# A helical minibinder against a bacterial Clp ATPase C-terminal domain

A tyrosine near the end of a helix, beside a methionine and a few leucines, marks this site on a bacterial Clp ATPase C-terminal domain-containing protein. The binder is a 79-residue minibinder. All structures and binding outcomes here come from computation, with no experimental measurement behind them.

Target sequence: MGRLPVVGSVSQLEAEALVRILVEPRNALVKQYQRLFEFEDIELDVTEEALAAIADQALSRGTGARGLRAILEEVLLDVMYELPGDDEAGRVVVDLDSVQGETPPTVVPRSADHPDRAAS

Starting binder: MSDLERLHNFAVKVLEARIAKAEEIIKESPEEAKRWLKKTLRWVRKLIKFFKEQGFDPEGISILERLEERIKEMLEALQ

Co-folded model of the target and the binder:
Amino acid sequence: MGRLPVVGSVSQLEAEALVRILVEPRNALVKQYQRLFEFEDIELDVTEEALAAIADQALSRGTGARGLRAILEEVLLDVMYELPGDDEAGRVVVDLDSVQGETPPTVVPRSADHPDRAAS
Amino acid sequence: MSDLERLHNFAVKVLEARIAKAEEIIKESPEEAKRWLKKTLRWVRKLIKFFKEQGFDPEGISILERLEERIKEMLEALQ
Repeated sequence: MGRLPVVGSVSQLEAEALVRILVEPRNALVKQYQRLFEFEDIELDVTEEALAAIADQALSRGTGARGLRAILEEVLLDVMYELPGDDEAGRVVVDLDSVQGETPPTVVPRSADHPDRAAS
Repeated sequence: MSDLERLHNFAVKVLEARIAKAEEIIKESPEEAKRWLKKTLRWVRKLIKFFKEQGFDPEGISILERLEERIKEMLEALQ
């Protein structure tokens, strides 16, 4: 359903605040889970569209900031489940489709992601 | 709950899911299950090292060590 176009919408302001919690440098939830990917030398990239979708789902569930972590973990579990010991993965991209459950997060091989990083 | 405790809980969920998957893979391809478990074993060892370096609660580290032992037992059974 469409929202009011005005910036003062409560739902839109709440979503923007939740996105800040996800990515604000001092308290970024995404950064905390990046540490697990770093053990495998894998970058985690969560797109702006994905962040907005995570925030919207948390609002829709009525859980607010508490729900952000749950939704993020649901998405990351699907990809982290596949990655231990994957020497070829260089970057994981969580996009809108990933959050909506339509596709798994995209795994970019090291050679395709940064050709210079793949050189020996 | 602290950020480190949450990260630990997430890692345990991933490990448990991978162990459950290995039990399914064994029925169809023991060689694939062996590869899967060896990858999981390397990862749990990195997790144990990390949480020990952070000074994490010994009971939490023990959980990871029991999962490591279970993976090792499954690998032995497949040899």

The tyrosine is the target's Tyr81. The binder's first helix runs past it and over Met80, Leu77, Leu76, Leu36 and Tyr33, ending up near Gln32 and Arg69 at the binder's N-terminus. The second helix covers the target's Phe39, Glu40, Pro84 and Gly85. Each trial is compared with the reference, the best design so far, which is initially the starting binder.

Trial 1. Arg42Leu replaces an arginine on the binder's second helix that only grazes the target's Gly85. The replacement is predicted to be tolerated, with no real gain, so the reference stands. The leucine makes no lasting contact with the target, and the arginine probably had little to lose in this pose.

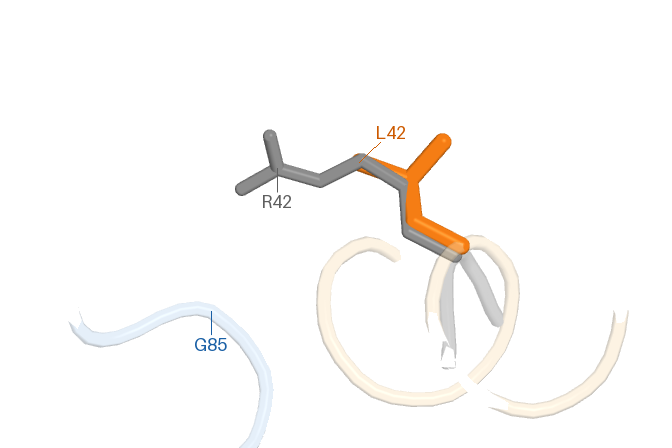
Arg42Leu beside the target's Gly85, with the old side chain in gray, the new one in orange and target residues in blue. Each close-up shows one of several predicted models, with close polar atoms joined by dashes; the text counts only contacts that most of the models share.

Trial 2. The binder's Arg18, on the first helix, hydrogen-bonds to the backbone of the target's Tyr81 and lies against Tyr81 and Pro84. Arg18His is predicted to be damaging and is dropped. The modelled complex no longer settles into a reliable arrangement, so there are no new contacts to read. Backbone carbonyls at the end of a helix are good partners for a long, positive hydrogen-bond donor, and histidine plausibly lacks the reach and the charge.

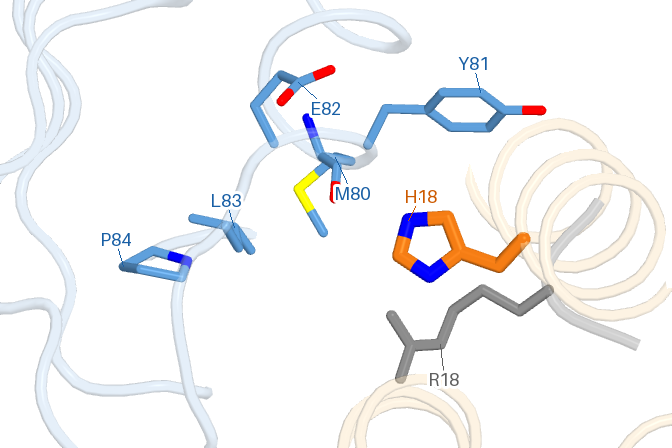
Arg18His with the target's stretch from Met80 to Pro84.

Trial 3. Asp3Ser shortens a residue at the start of the binder's first helix that touches and hydrogen-bonds to the target's Gln32. Predicted binding is essentially unchanged, and the reference keeps its aspartate. Serine still touches Gln32 but loses the hydrogen bond, which suggests that this bond at the rim is worth little.

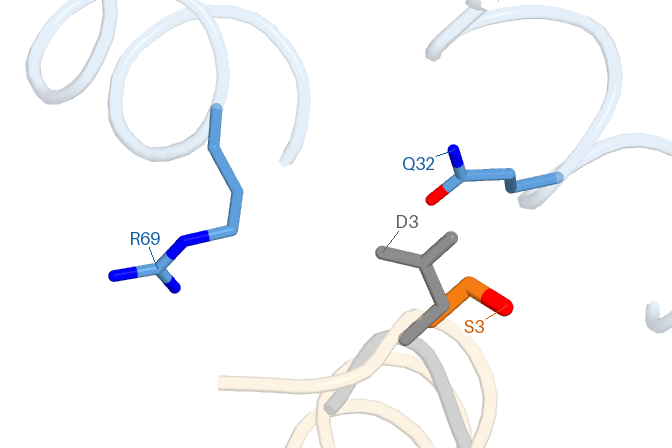
Asp3Ser near the target's Gln32 and Arg69.

Trial 4. Lys13Met and Ala17Gln come together on the binder's first helix, where Lys13 brushes the target's Glu73 and Ala17 rests on Tyr81. The pair is predicted to be tolerated but offers no advance and is not kept. Met13 finds no stable partner, while Gln17 reaches the target's Leu77 as well as Tyr81. There appears to be room for a longer side chain at position 17, although the separate effects of the replacements are unknown.

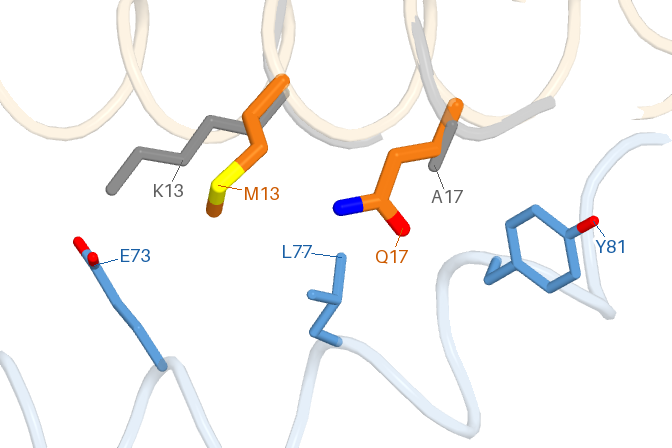
Lys13Met and Ala17Gln facing the target's Glu73, Leu77 and Tyr81.

Trial 5. The binder's Phe10 sits among the target's Tyr33, Leu36, Glu73, Leu76, Leu77 and Met80, and Phe10Trp enlarges its ring. The prediction is that this is severely damaging, so phenylalanine stays. No dependable placement of the binder emerges. The likely reason is that this mostly hydrophobic pocket fits a phenyl ring closely and cannot take an indole without pushing the helix away.

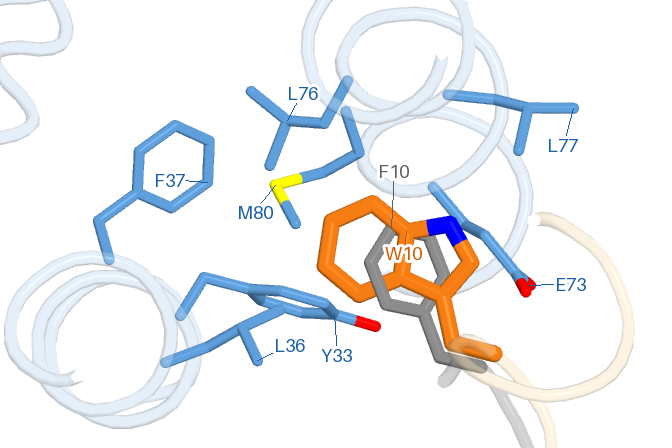
Phe10Trp amid the target's Tyr33, Leu36, Leu76, Leu77 and Met80.

Trial 6. Leu7Ile alters the binder's residue one turn before Phe10, where leucine lies on the target's Tyr33 and Leu36. The replacement is predicted to be neutral, leaving the reference as it is. Isoleucine keeps Leu36 and trades Tyr33 for Gln32 and Arg35. In this setting the edge of the hydrophobic patch seems to accept either shape.

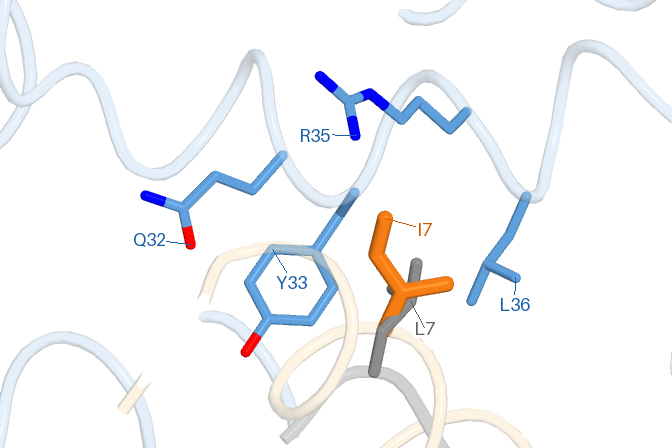
Leu7Ile against the target's Gln32, Tyr33, Arg35 and Leu36.

Trial 7. Asp3Gln puts a longer, uncharged side chain in place of the binder's aspartate that hydrogen-bonds to the target's Gln32. It is predicted to be tolerated, without a benefit that would carry it forward. Glutamine preserves both the contact and the hydrogen bond. Since serine does as well without that bond, the starting design seems undemanding about which polar residue sits here.

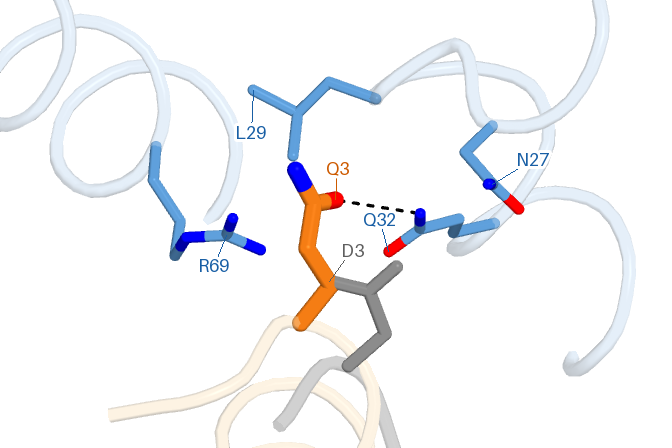
Asp3Gln with the target's Asn27, Leu29, Gln32 and Arg69.

Trial 8. On the binder's second helix, Lys46 lies along the target's Phe39, hydrogen-bonds to its backbone and forms a salt bridge with Glu40. Lys46Leu is predicted to be damaging and is discarded. Leucine hardly reaches either target residue. Lysine probably suits the spot because its methylene groups can cover the ring while its amine meets polar partners, and leucine has neither the length nor the amine.

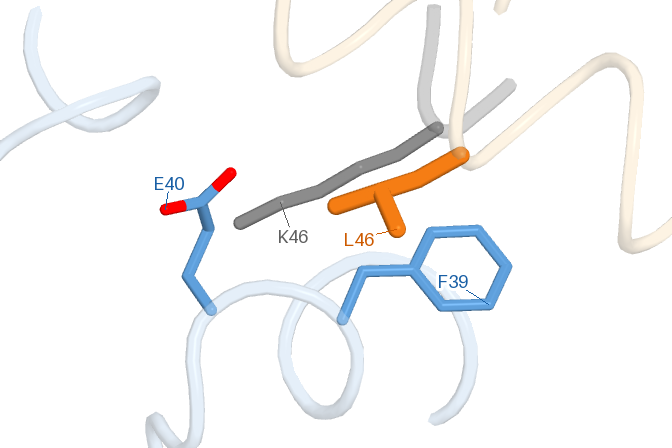
Lys46Leu next to the target's Phe39 and Glu40.

Trial 9. Val14Leu adds a carbon to the binder's residue that presses on the target's Met80, a turn beyond Phe10. Here the predicted effect is damaging, and valine is retained. The binder's position becomes uncertain in the model. Both side chains are hydrophobic, so shape is the likelier cause: the helix may pass too close to Met80 for leucine to fit.

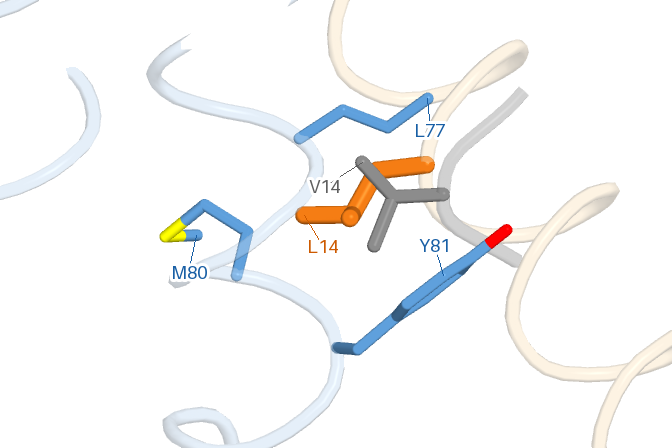
Val14Leu over the target's Leu77, Met80 and Tyr81.

Trial 10. Ala17Val gives a branched side chain to the binder's position that rests on the target's Tyr81. This is predicted to make no appreciable difference, and the reference is unchanged. Valine touches only Tyr81, as alanine does, so the added bulk apparently covers little new surface.

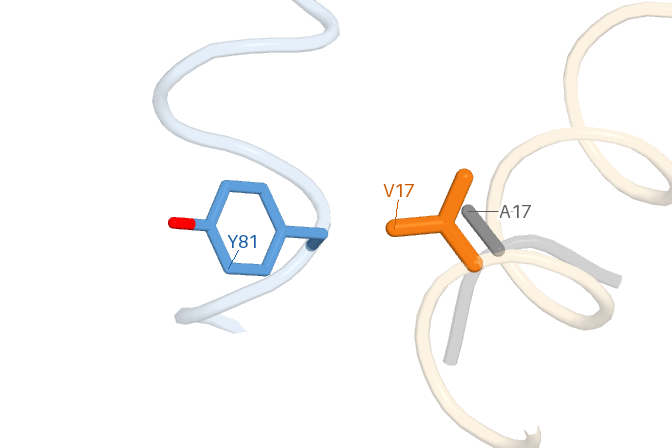
Ala17Val against the target's Tyr81.

Trial 11. Phe10Tyr adds a hydroxyl to the binder's ring in the pocket lined by the target's Tyr33, Leu36, Leu76, Leu77 and Met80. The replacement is predicted to be damaging, though less so than tryptophan, and is set aside. Again the model gives no trustworthy binding geometry. A buried hydroxyl needs both room and a partner, and the two results together suggest a pocket with little space to spare.

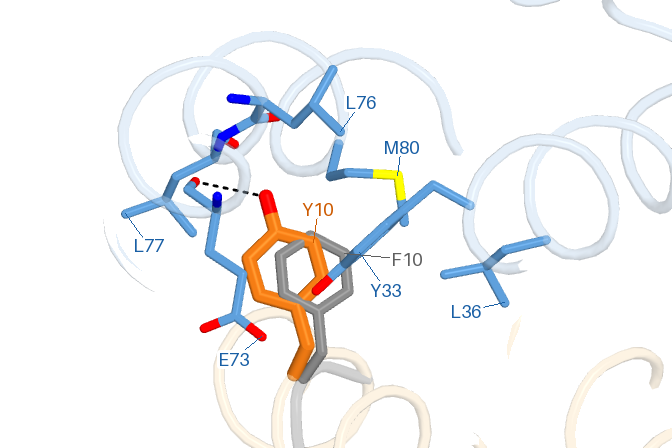
Phe10Tyr among the target's Tyr33, Leu36, Glu73, Leu76, Leu77 and Met80.

Trial 12. Arg6Lys and Trp36His change both binder helices. Arg6 lies against the target's Arg69, bringing like charges together, and Trp36 leans on Tyr81. Together they are predicted to be strongly advantageous, and this design becomes the reference. Lys6 remains beside Arg69, so the repulsion persists, while His36 leaves Tyr81 and just skims Gly85. Elsewhere, the binder's Arg18 gives up Tyr81 for a salt bridge with the target's Glu40. The binder's Lys21 takes up a hydrogen bond to the Tyr81 backbone, its Arg42 pairs with Asp87, and its Phe10 loses touch with Met80. Removing the bulky indole may let the helices reseat, but neither replacement is tested alone, so the credit is shared.

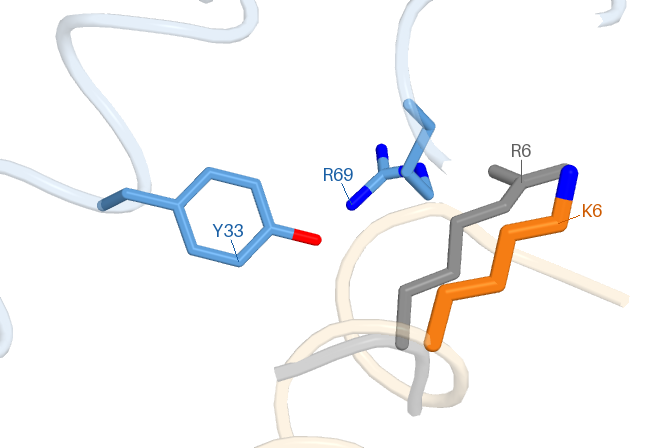
Arg6Lys near the target's Tyr33 and Arg69.

Trial 13. Leu7Ile and Lys13Gln are made on the binder's first helix. In the new reference, Leu7 contacts the target's Gln32, Tyr33 and Leu36, and Lys13 lightly touches Leu77. The combination is predicted to be severely damaging and is rejected. Ile7 keeps the same partners, and Gln13 only grazes Glu73 and Leu77, so the local contacts do not explain the loss. Farther off, the binder's Arg18 loses its salt bridge to Glu40, and its Glu24 gains a hydrogen bond to Tyr81. Isoleucine was tolerated in trial 6, but on a different background, so the blame cannot simply go to glutamine.

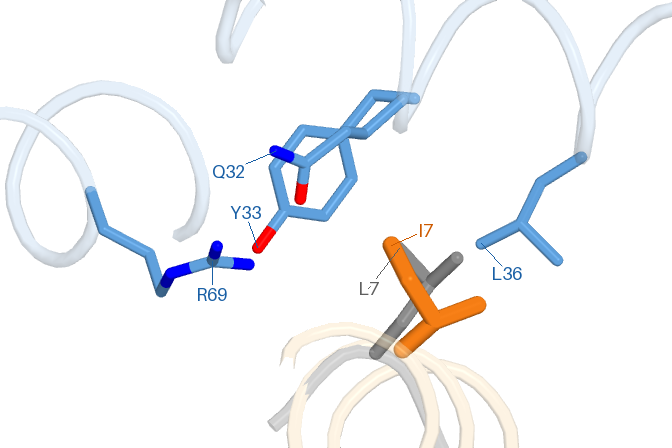
Leu7Ile with the target's Gln32, Tyr33, Leu36 and Arg69.

Trial 14. Ala17Leu lengthens the binder's small residue on the target's Tyr81. This replacement is predicted to be advantageous and joins the reference. Leucine spans Leu77 and Tyr81, and the binder's Phe10 regains Met80, although its Val14 loses Leu77 and its Lys21 loses the backbone hydrogen bond. Position 17 may need both reach and a nonpolar tip, since valine is too short to meet Leu77 and glutamine meets it with a polar side chain. That reading is tentative, because both were tried on the starting design, and glutamine only alongside another replacement.

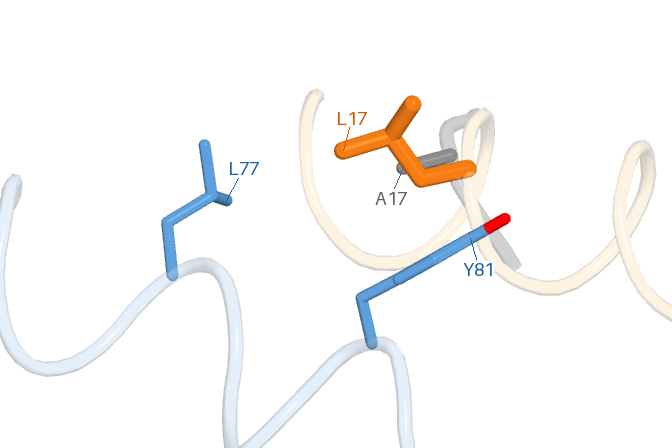
Ala17Leu between the target's Leu77 and Tyr81.

Trial 15. Thr40Val swaps a hydroxyl for a methyl on the binder's second helix, at a residue with no persistent target contact. The predicted effect is strongly advantageous, and the reference now carries valine. Val40 packs against the target's Pro84. Meanwhile the binder's Phe10 loses Leu76, its Arg42 loses the salt bridge to Asp87, and its Lys46 loses the hydrogen bond to the Phe39 backbone. A nonpolar group of nearly the same shape probably suits the proline ring better than a hydroxyl does, though that contact may not explain so large a gain by itself.

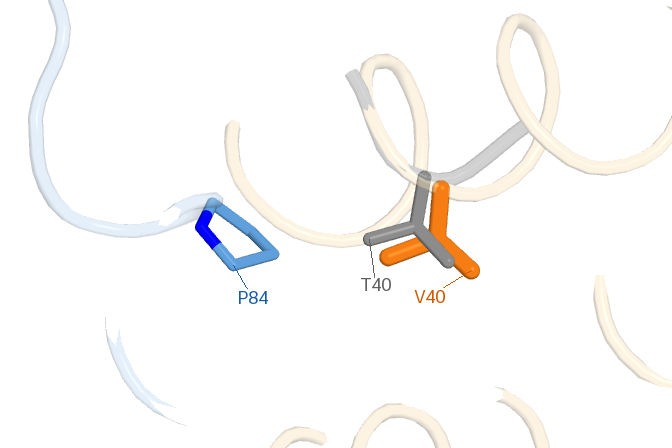
Thr40Val beside the target's Pro84.

Trial 16. The binder's Trp43, on the second helix, lies across the target's Phe39, Glu40 and Met80 and hydrogen-bonds to the backbone of Leu36. Trp43Asn is predicted to be severely damaging, so tryptophan remains. Asparagine touches and hydrogen-bonds to Glu40 alone, and the binder's Lys46 picks up a salt bridge with Asp41. These polar gains apparently cannot replace an indole that both covers hydrophobic surface and satisfies a backbone carbonyl.

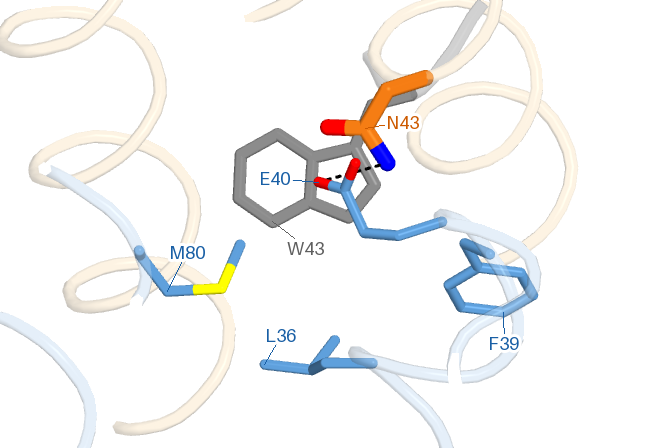
Trp43Asn with the target's Leu36, Phe39, Glu40 and Met80.

Trial 17. Asp3Met and Val40Tyr are combined. The binder's Asp3 now forms a salt bridge with the target's Arg69 as well as its hydrogen bond to Gln32, and its Val40 sits on Pro84. The pair is predicted to be damaging and is not adopted. Met3 touches Asn27 and Gln32 without either polar bond, and Tyr40 has no stable target contact. The binder's Arg18 and Lys39 also come away from Pro84, and its Lys21 trades a salt bridge with Glu82 for a hydrogen bond to the Tyr81 backbone. New contacts from Phe10 to Leu76 and from Arg18 to Met80 do not compensate. Tyrosine may be too large beside the proline, or the lost charge pair at Arg69 may matter, and this trial cannot separate the two.

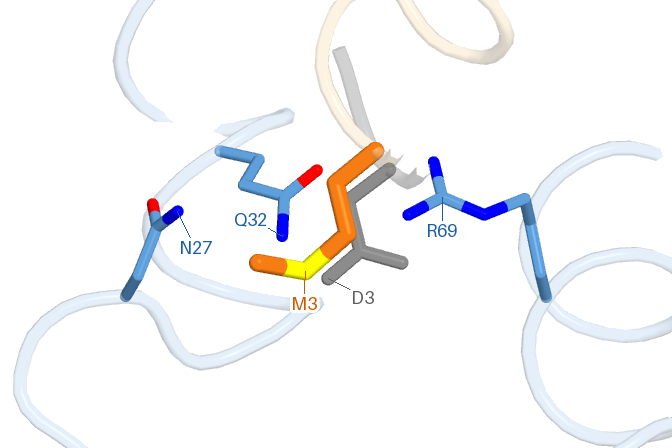
Asp3Met near the target's Asn27, Gln32 and Arg69.

The best design overall is the one from trial 15, carrying Arg6Lys, Ala17Leu, Trp36His and Thr40Val. It is predicted to bind far better than the starting binder, and its interface is modelled with confidence.

Final binder: MSDLEKLHNFAVKVLELRIAKAEEIIKESPEEAKRHLKKVLRWVRKLIKFFKEQGFDPEGISILERLEERIKEMLEALQ

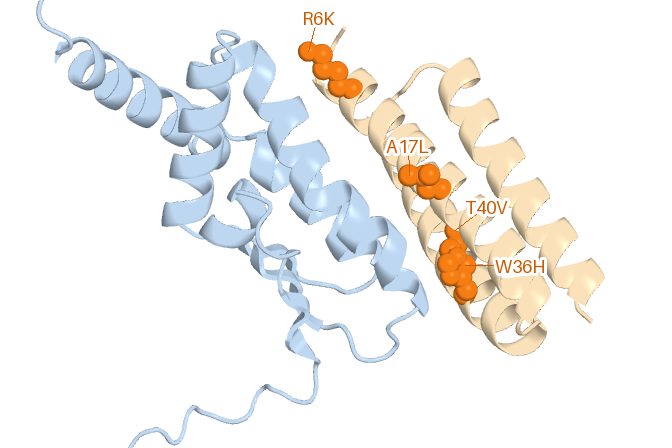
The whole final complex, with the target in pale blue, the binder in pale orange and the side chains that differ from the start as orange spheres.

Against this target, the predictions favor a closely fitted hydrophobic core. On the binder's first helix, that means phenylalanine at position 10 in the pocket between Tyr33, Leu36, Leu77 and Met80, a compact valine at 14 over Met80, and leucine at 17 across Leu77 and Tyr81. On the second helix, they favor tryptophan at 43 between Phe39 and Met80, and a small nonpolar residue at 40 against Pro84. The binder's Leu47 and Phe50 also cover Phe39, but are never varied.

Around that core, the predictions favor long, positive side chains: arginine at 18, reaching Glu40 and the backbone near the end of the Tyr81 helix, and lysine at 46 along Phe39. The binder's untested Lys21 and Lys39 pair with Glu82 and Asp87 in the final model. Lys6 and His36 are supported only as a pair. Positions 3, 7 and 42 accept replacements in the starting design, but that freedom may not survive a shift in the interface. The changes to avoid, by these predictions, are extra bulk at 10 or 14, a small polar residue at 43, and shorter, uncharged side chains at 18 or 46.